Q: The target is a formamidopyrimidine-DNA glycosylase catalytic domain-containing protein from Actinoplanes, possibly one domain of it: MNLLGELLLLAYDDEGRKIHDGTRLDYGLGGALLLELTLSGRIDVVGKAVVVIDPSPTGDPLVDDALARIRDDSRARKPGYWVGKFAKGTRQRVLDHLVLREILRVEHGTVLWIFPKTTYPAAHGAEPTAETDARQRMRTAVTTTGAVDARTAALCSLVSATDMNRKVFADLDRRRVTARLKEISEGDWASAAVKRAIQDVQTAVMAGAIAATTAAATGSG

The starting design is a 65-residue minibinder: DDDDGAEFTAEQSRKIRELMPEILAAKDPEAQAQKFIDEAEAAGDKALKEFLEELKQYVKEEAAQ

Structure prediction before any mutation:
């Protein structure tokens, strides 16, 4: 399971309802694409610009599509630019992929007997194994003092950037969680360059989601 | 195709794309980056010089791992 699937599953309940802000989730998924590319050595952030280090495909179609779009752009862009670009349409692609993999199923229904509504319940009626595993990895990282792997550190950064900490760590002391997440972000799980890139993406997700949420609320009235 | 998110001009971005593989593939990436830093300074391209300084730091940090 990639970071996109893990983050999305944390935002949906087993009945297929989104239980987290959709705009924050969308920006988080845009960030997850950049973090997958960073962790796989395909991109990094240098001089505040996203640059391609290795153009070779990762083997993940969603991640490779993002790599191609960055590679083929005529300009070197800030992380926030790509987070915003990838925030559009990525949630639906991840949902479709999880349905294809029989991790979720699709249900078509209505609200008020006339409006279409689509939900994505867990395919087998219980929390998906991939979600349980992601929750356990993050909980172990936060509740212990040991080394944390790069992928778990990246997922924690996305959970924080999308404002999911209260939901994911609901039974833990918030100050301890915040302090431990800071320690994790500074650990020896990646080069200083990679850790700075993850931090820059995290900042871009949070800033972009806040700006987009504010614009949507103002526009809708 | 919004330029609001562009950190560099199209010309600067083309130069970055040209120079990156040469630096990363060099036997001594730090020395190769320094050569291009000196060239950017001689050309008066402050933005490219600053980018190349950051790229030099990147290759240094990757080599330490």
């Amino acid at each position: 399971m990639n970071l996109l699937g893990e983050l999305l599953l944390l935002a949906y309940d087993d009945e297929g309802r989104k239980i987290h802000d959709g705009t924050r989730l969308d920006y988080g998924l845009g960030g997850a694409l950049l973090l997958e590319l960073t962790l796989s050595g395909r991109i990094d952030v240098v001089g505040k610009a996203v640059v391609v280090i290795d153009p070779s495909p990762t083997g993940d179609p969603l991640v490779d599509d993002a790599l191609a779009r960055i590679r083929d752009d005529s300009r070197a862009r800030k992380p926030g630019y790509w987070v915003g670009k990838f925030a559009k349409g990525t949630r639906q692609r991840v949902l479709d992929h999880l349905v294809l993999r029989e991790i979720l199923r699709v249900e078509h229904g209505t609200v008020l007997w006339i409006f279409p509504k689509t939900t994505y319940p867990a395919a087998h009626g219980a929390e998906p194994t991939a979600e349980t595993d992601a929750r356990q990895r993050m909980r172990t990282a936060v509740t212990t003092t040991g080394a944390v792997d790069a992928r778990t550190a990246a997922l924690c950064s996305l959970v924080s950037a999308t404002d999911m900490n209260r939901k994911v760590f609901a039974d833990l002391d918030r100050r301890r969680v915040t302090a431990r997440l800071k320690e994790i972000s500074e650990g020896d799980w990646a080069s200083a360059a990679v850790k700075r890139a993850i931090q820059d993406v995290q900042t871009a997700v949070m800033a972009g989601a806040i700006a987009a949420t504010t614009a949507a609320a103002t526009g809708s009235g | 195709d919004d330029d609001d998110g562009a950190e560099f001009t199209a010309e600067q971005s083309r130069k970055i794309r040209e120079l990156m593989p040469e630096i990363l593939a060099a036997k001594d990436p730090e020395a190769q980056a320094q050569k291009f830093i000196d060239e950017a300074e001689a050309a008066g391209d402050k933005a490219l010089k600053e980018f190349l300084e950051e790229l030099k730091q990147y290759v240094k940090e990757e080599a330490a791992q």

Where do they meet?

A: The binder's N-terminal loop runs along target loop R75 to K78. Binder helices 1 and 3 cover the hydrophobic strand residues V46, V51 and I53 of the target, and the end of helix 3 reaches target S191 to R196. All structures and changes in binding described here are predicted, not measured.

Q: What does R17K, in binder helix 1, do?

A: It is predicted to stabilize the complex. Arginine hydrogen-bonds to the backbone of target D73 and S74, whereas lysine bonds to that of R71 and D73. Its compact charged tip may fit these carbonyls better. This design becomes the parent sequence, the best so far and the basis for further changes.

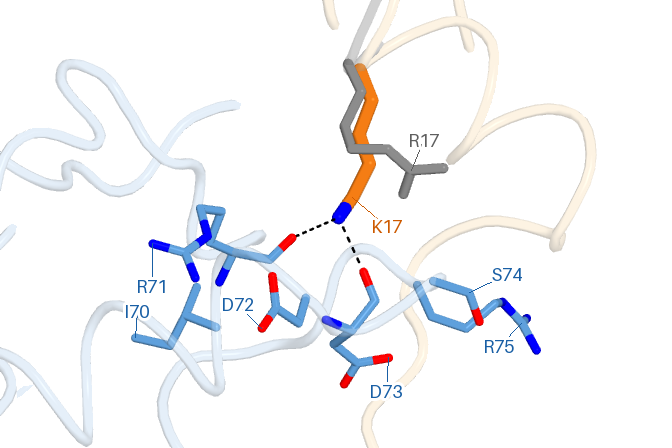
R17K beside target R71, D73 and S74, with the old side chain gray, the new one orange and target residues blue. Dashes in these pictures mark polar contacts in a single prediction; the text goes by what most predictions agree on, which may be fewer bonds.

Q: And F8Y, in the binder's N-terminal loop?

A: Predicted affinity is much higher. Tyrosine preserves the packing against target A49 and the backbone hydrogen bond to target R75, and adds a bond to the backbone of target G47. The hydroxyl probably anchors a ring that is already well placed. Y8 joins K17 in the parent sequence.

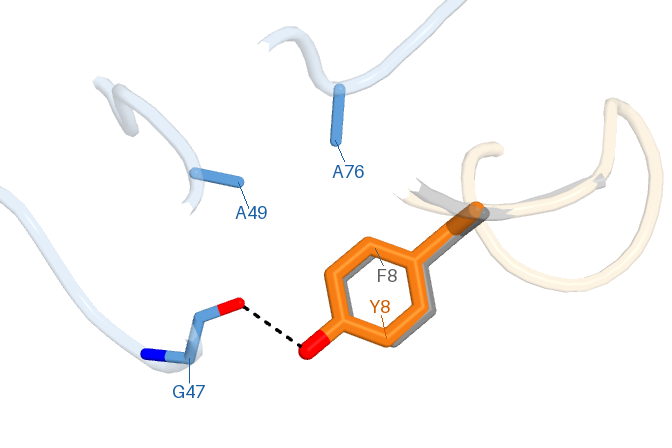
F8Y with target G47, A49 and A76.

Q: What about F51W and E62K together, in helix 3?

A: The pair is predicted to be very damaging. Tryptophan trades packing on target V51 for G47 and bonds to the backbone of target V46. Lysine loses the glutamate's hydrogen bond to target S191 and finds no lasting partner. This design alone cannot apportion the blame.

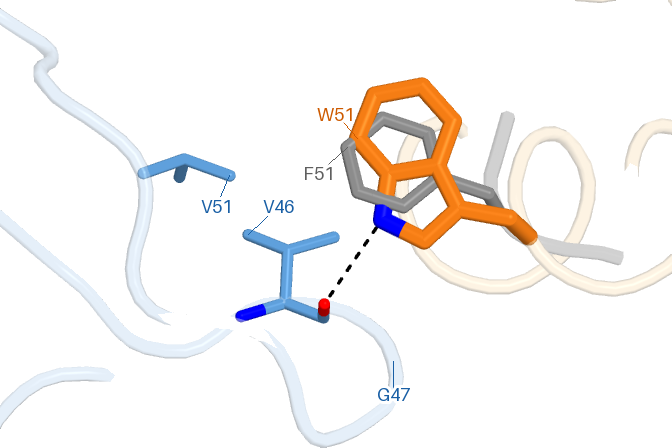
F51W with target V46, G47 and V51.

Q: What does E62K do by itself?

A: Predicted affinity is lower. Removing a negative charge near target D44 looks attractive, but lysine only grazes target I53, and the bond to target S191 disappears. That bond may be worth more than relief from the repulsion.

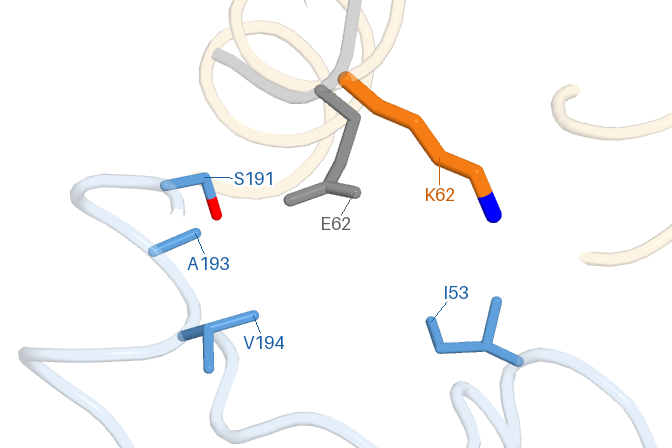
E62K with target I53, S191, A193 and V194.

Q: And F51W by itself?

A: It is predicted to destabilize the complex greatly. Again the larger ring lies against target V46 and G47 instead of bridging V46 and V51, and binder E54 loses its bond to target G47. The new hydrogen bond to the target's V46 backbone apparently cannot offset a poorer hydrophobic fit.

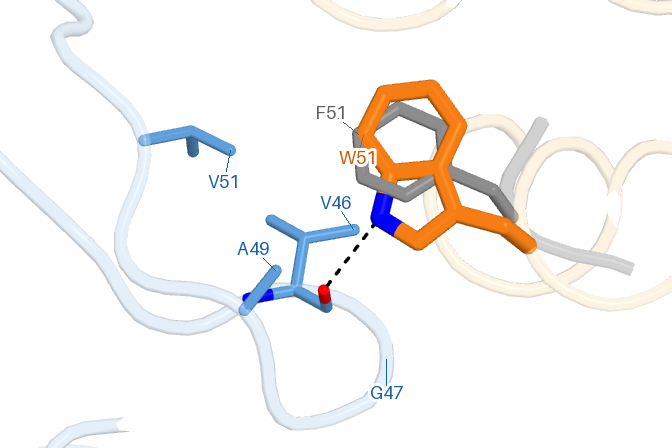
F51W with target V46, G47, A49 and V51.

Q: How does a smaller side chain, F51V, fare there?

A: Predicted affinity is far lower. Valine makes no consistent target contact, while binder M20 and L55 lose their packing on target V51 and V46, respectively. Both replacements suggest that phenylalanine has the size and shape to span this patch, and the parent sequence retains it.

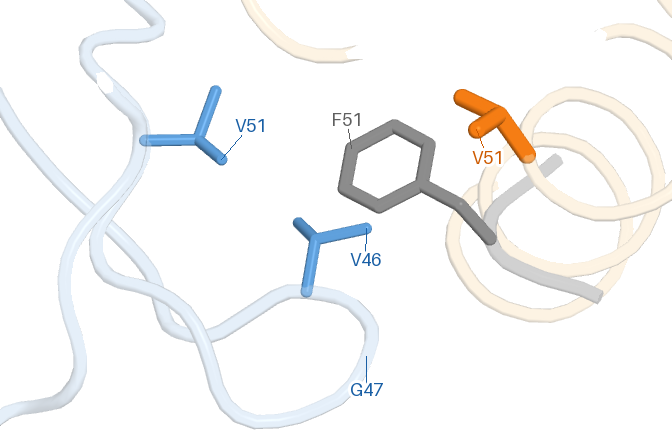
Binder F51V with target V46, G47 and V51.

Q: What happens with E7V, in the N-terminal loop?

A: It is predicted to be tolerated, with no clear gain. Valine keeps the packing on target K48 and the backbone bond with A76, and also touches target A49, R77 and K78. The extra contacts bring no evident benefit, so E7 stays.

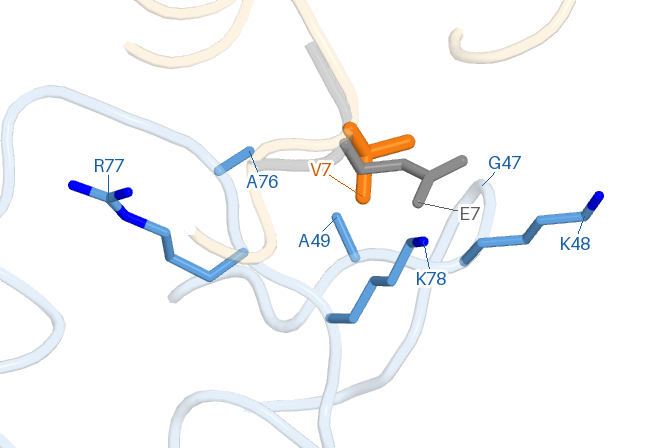
E7V with target K48, A49 and A76 to K78.

Q: And E62Y, near the end of helix 3?

A: This is predicted to be highly damaging. Tyrosine bonds to the backbone of target V45 in place of the glutamate's bond to S191, and the binder shifts position. Its D4, G5 and E7 lose their backbone bonds to the target loop. Accommodating the ring may therefore disturb distant parts of the interface.

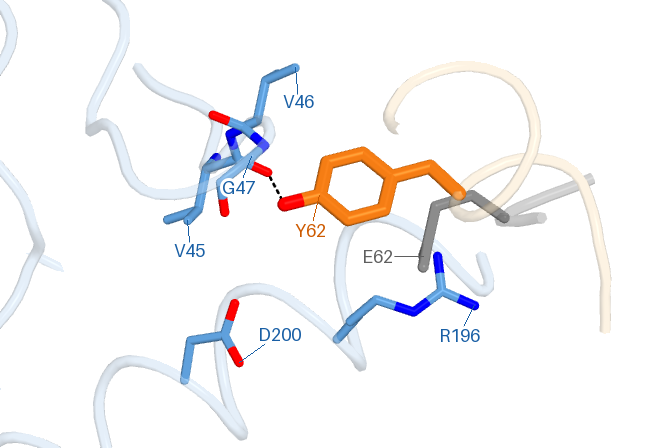
E62Y with target V45, V46 and R196, the old binder superimposed on the new pose.

Q: What about its neighbor, with E61Q?

A: Predicted affinity is much lower. Glutamate forms a salt bridge with target R196, bonds to the backbone of A193 and rests against A192. Glutamine merely brushes the two alanines. Since the side chains are similar in size, the negative charge is probably what matters.

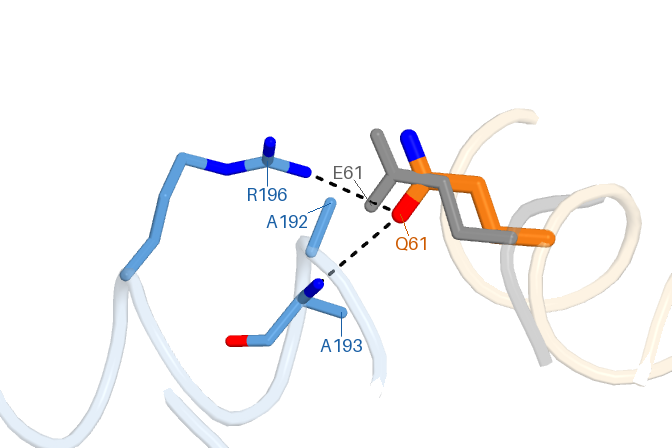
E61Q with target A192, A193 and R196.

Q: How does E54D, also in helix 3, compare?

A: Predicted affinity is about the same. The shorter aspartate rests against target G47 instead of hydrogen-bonding to its backbone, suggesting that this bond contributes little. The parent sequence is unchanged.

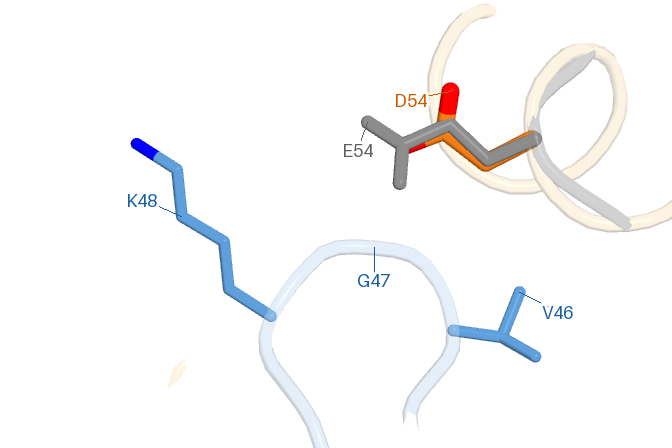
E54D with target V46, G47 and K48.

Q: What if L24K in helix 1 accompanies Y58L in helix 3?

A: Together they are predicted to destabilize the complex severely. Binder L24 packs against target I53, which lysine scarcely reaches. Binder Y58 spans target D44, V46, I53 and A193, but leucine retains only A193. Lost hydrophobic coverage is a plausible cause, though the share of each change is unknown.

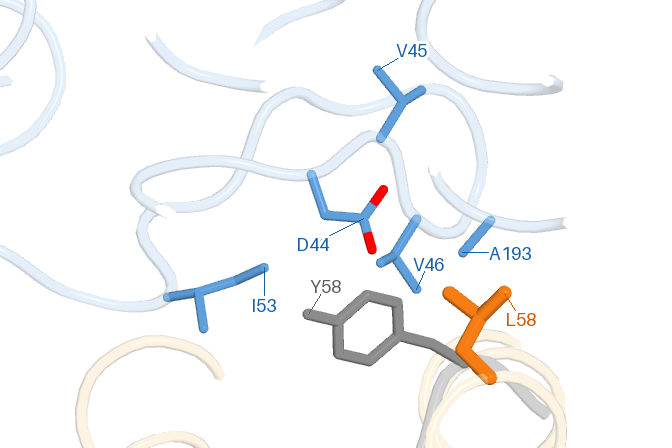
Y58L with target D44, V46, I53 and A193.

Q: And A6Q, in the N-terminal loop?

A: Predicted affinity is far lower. Either residue packs against target R75, but with glutamine, binder D4 and E7 lose their backbone bonds to target R77 and A76. The longer side chain may unsettle the loop, although its own contacts do not explain the result.

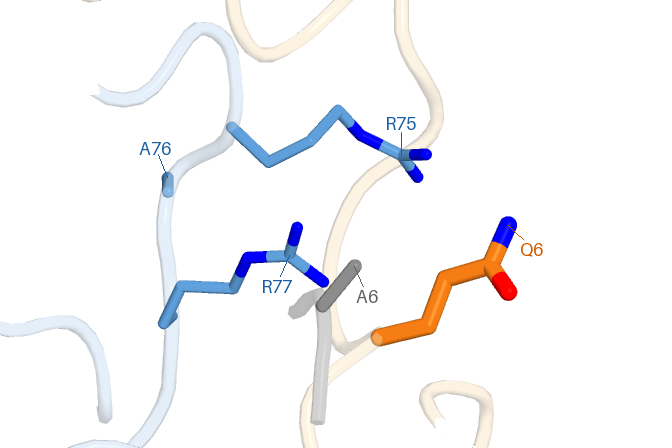
A6Q with target R75, A76 and R77.

Q: What comes of D4E in that loop, along with E54S in helix 3?

A: The combination is predicted to be advantageous. Binder E4 keeps the backbone bond to target R77 and, with its longer reach, adds packing on target Y81 and a salt bridge with K85. Binder S54 gives up the bond to target G47 and sits against V46. Neither change can be credited alone, and both enter the parent sequence.

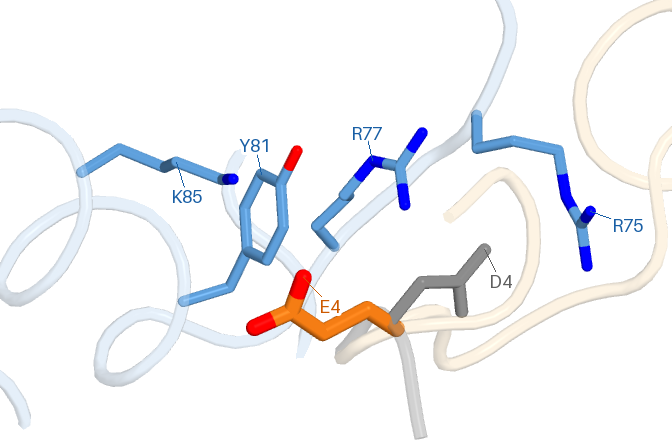
D4E with target R77, Y81 and K85.

Q: How about D2F, near the N terminus, with E61R?

A: They are predicted to be very damaging. Phenylalanine loses the backbone bonds that binder D2 makes to target R75 and R77. Arginine replaces the salt bridge to target R196 with like charges side by side. That fits the E61Q result, but D2F may contribute too.

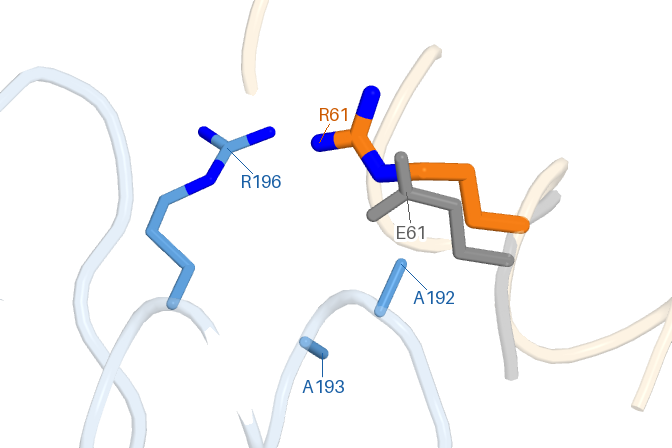
E61R with target A192, A193 and R196.

Q: What does L55A do in helix 3?

A: It is predicted to be tolerated, leaving affinity about level. Leucine packs against target V46 and alanine hardly meets it, so this contact seems dispensable, perhaps because other binder residues also cover V46. The parent sequence keeps L55.

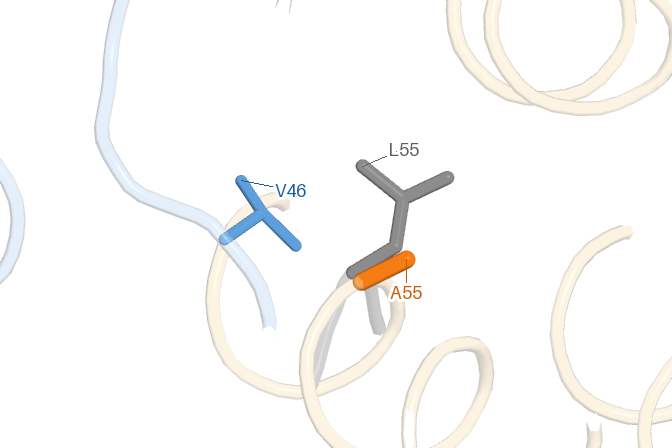
L55A with target V46.

Q: And G5E in the loop, combined with F51V?

A: Predicted affinity is much lower. Binder position 5 loses its backbone pairing with target K78, while the valine leaves target V51 and only skims V46. F51V alone is strongly unfavorable in an earlier parent sequence, so the cost of G5E remains uncertain.

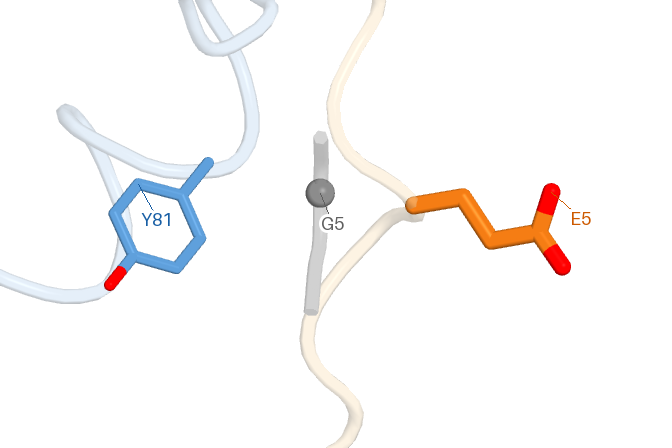
G5E with target Y81.

Q: What about T9Q, just before helix 1?

A: It is predicted to be severely damaging. Threonine makes only glancing contact with target R75, yet with glutamine the binder cannot be placed reliably on the target. The contacts do not explain this. Threonine often caps the start of a helix, so a structural role is possible.

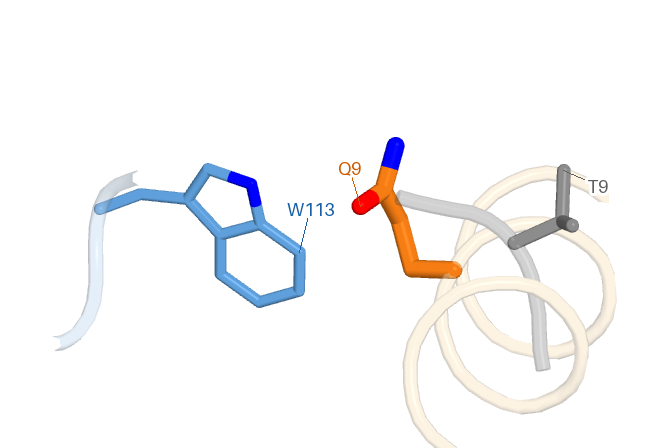
T9Q with target W113, the old binder superimposed on the new pose.

Q: And E7P, in the N-terminal loop?

A: Predicted affinity is essentially unchanged. Proline, which has no backbone NH, loses the bond with target A76. It still packs against target K48 and K78, and exchanges A49 for R77. Its rigidity may compensate, or the bond may matter little. E7 is retained.

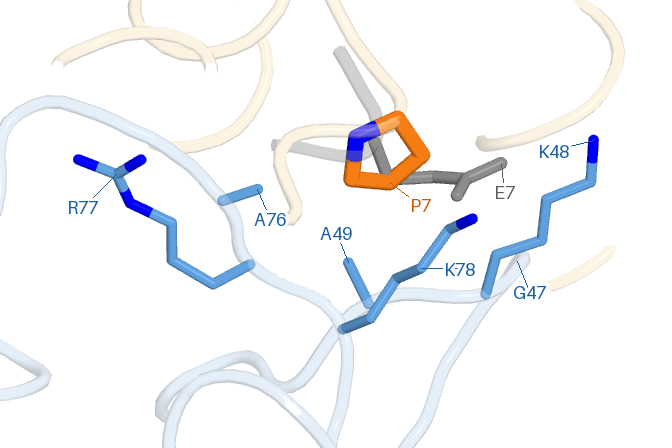
E7P with target K48, A49 and A76 to K78.

Q: Which design is best overall?

A: The one carrying D4E, F8Y, R17K and E54S: DDDEGAEYTAEQSRKIKELMPEILAAKDPEAQAQKFIDEAEAAGDKALKEFLESLKQYVKEEAAQ

Its predicted affinity is much higher than that of the starting design, and its interface is modelled with confidence.

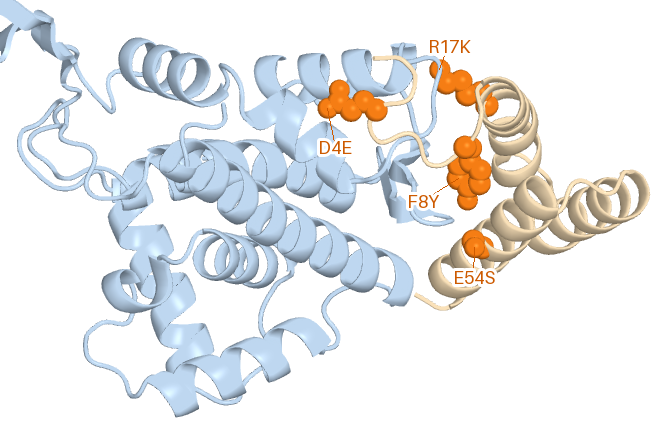
The whole final complex, with the target pale blue, the binder pale orange and the side chains changed by D4E, F8Y, R17K and E54S as orange spheres.

Q: What does this target want from a binder?

A: The predictions favor a hydrophobic center with polar anchors on either side. Binder F51 bridges target V46 and V51, and neither tryptophan nor valine substitutes for it. Binder L24 and Y58 cover target I53 and are best preserved, although they are assessed only as a pair.

On one side, the favored binder has a negative charge at position 61 facing target R196, and glutamate at 62 bonding to target S191. On the other, its loop follows target R75 to K78 through backbone bonds, with tyrosine at 8 reaching target G47 and lysine at 17, in helix 1, bonding to the target backbone. Glutamate at binder position 4, near target K85, is favored together with serine at 54.

Binder positions 7, 54 and 55 allow some variation. The predictions argue against glutamine at 6 or 9, lysine or tyrosine at 62, and removing the negative charge at 61.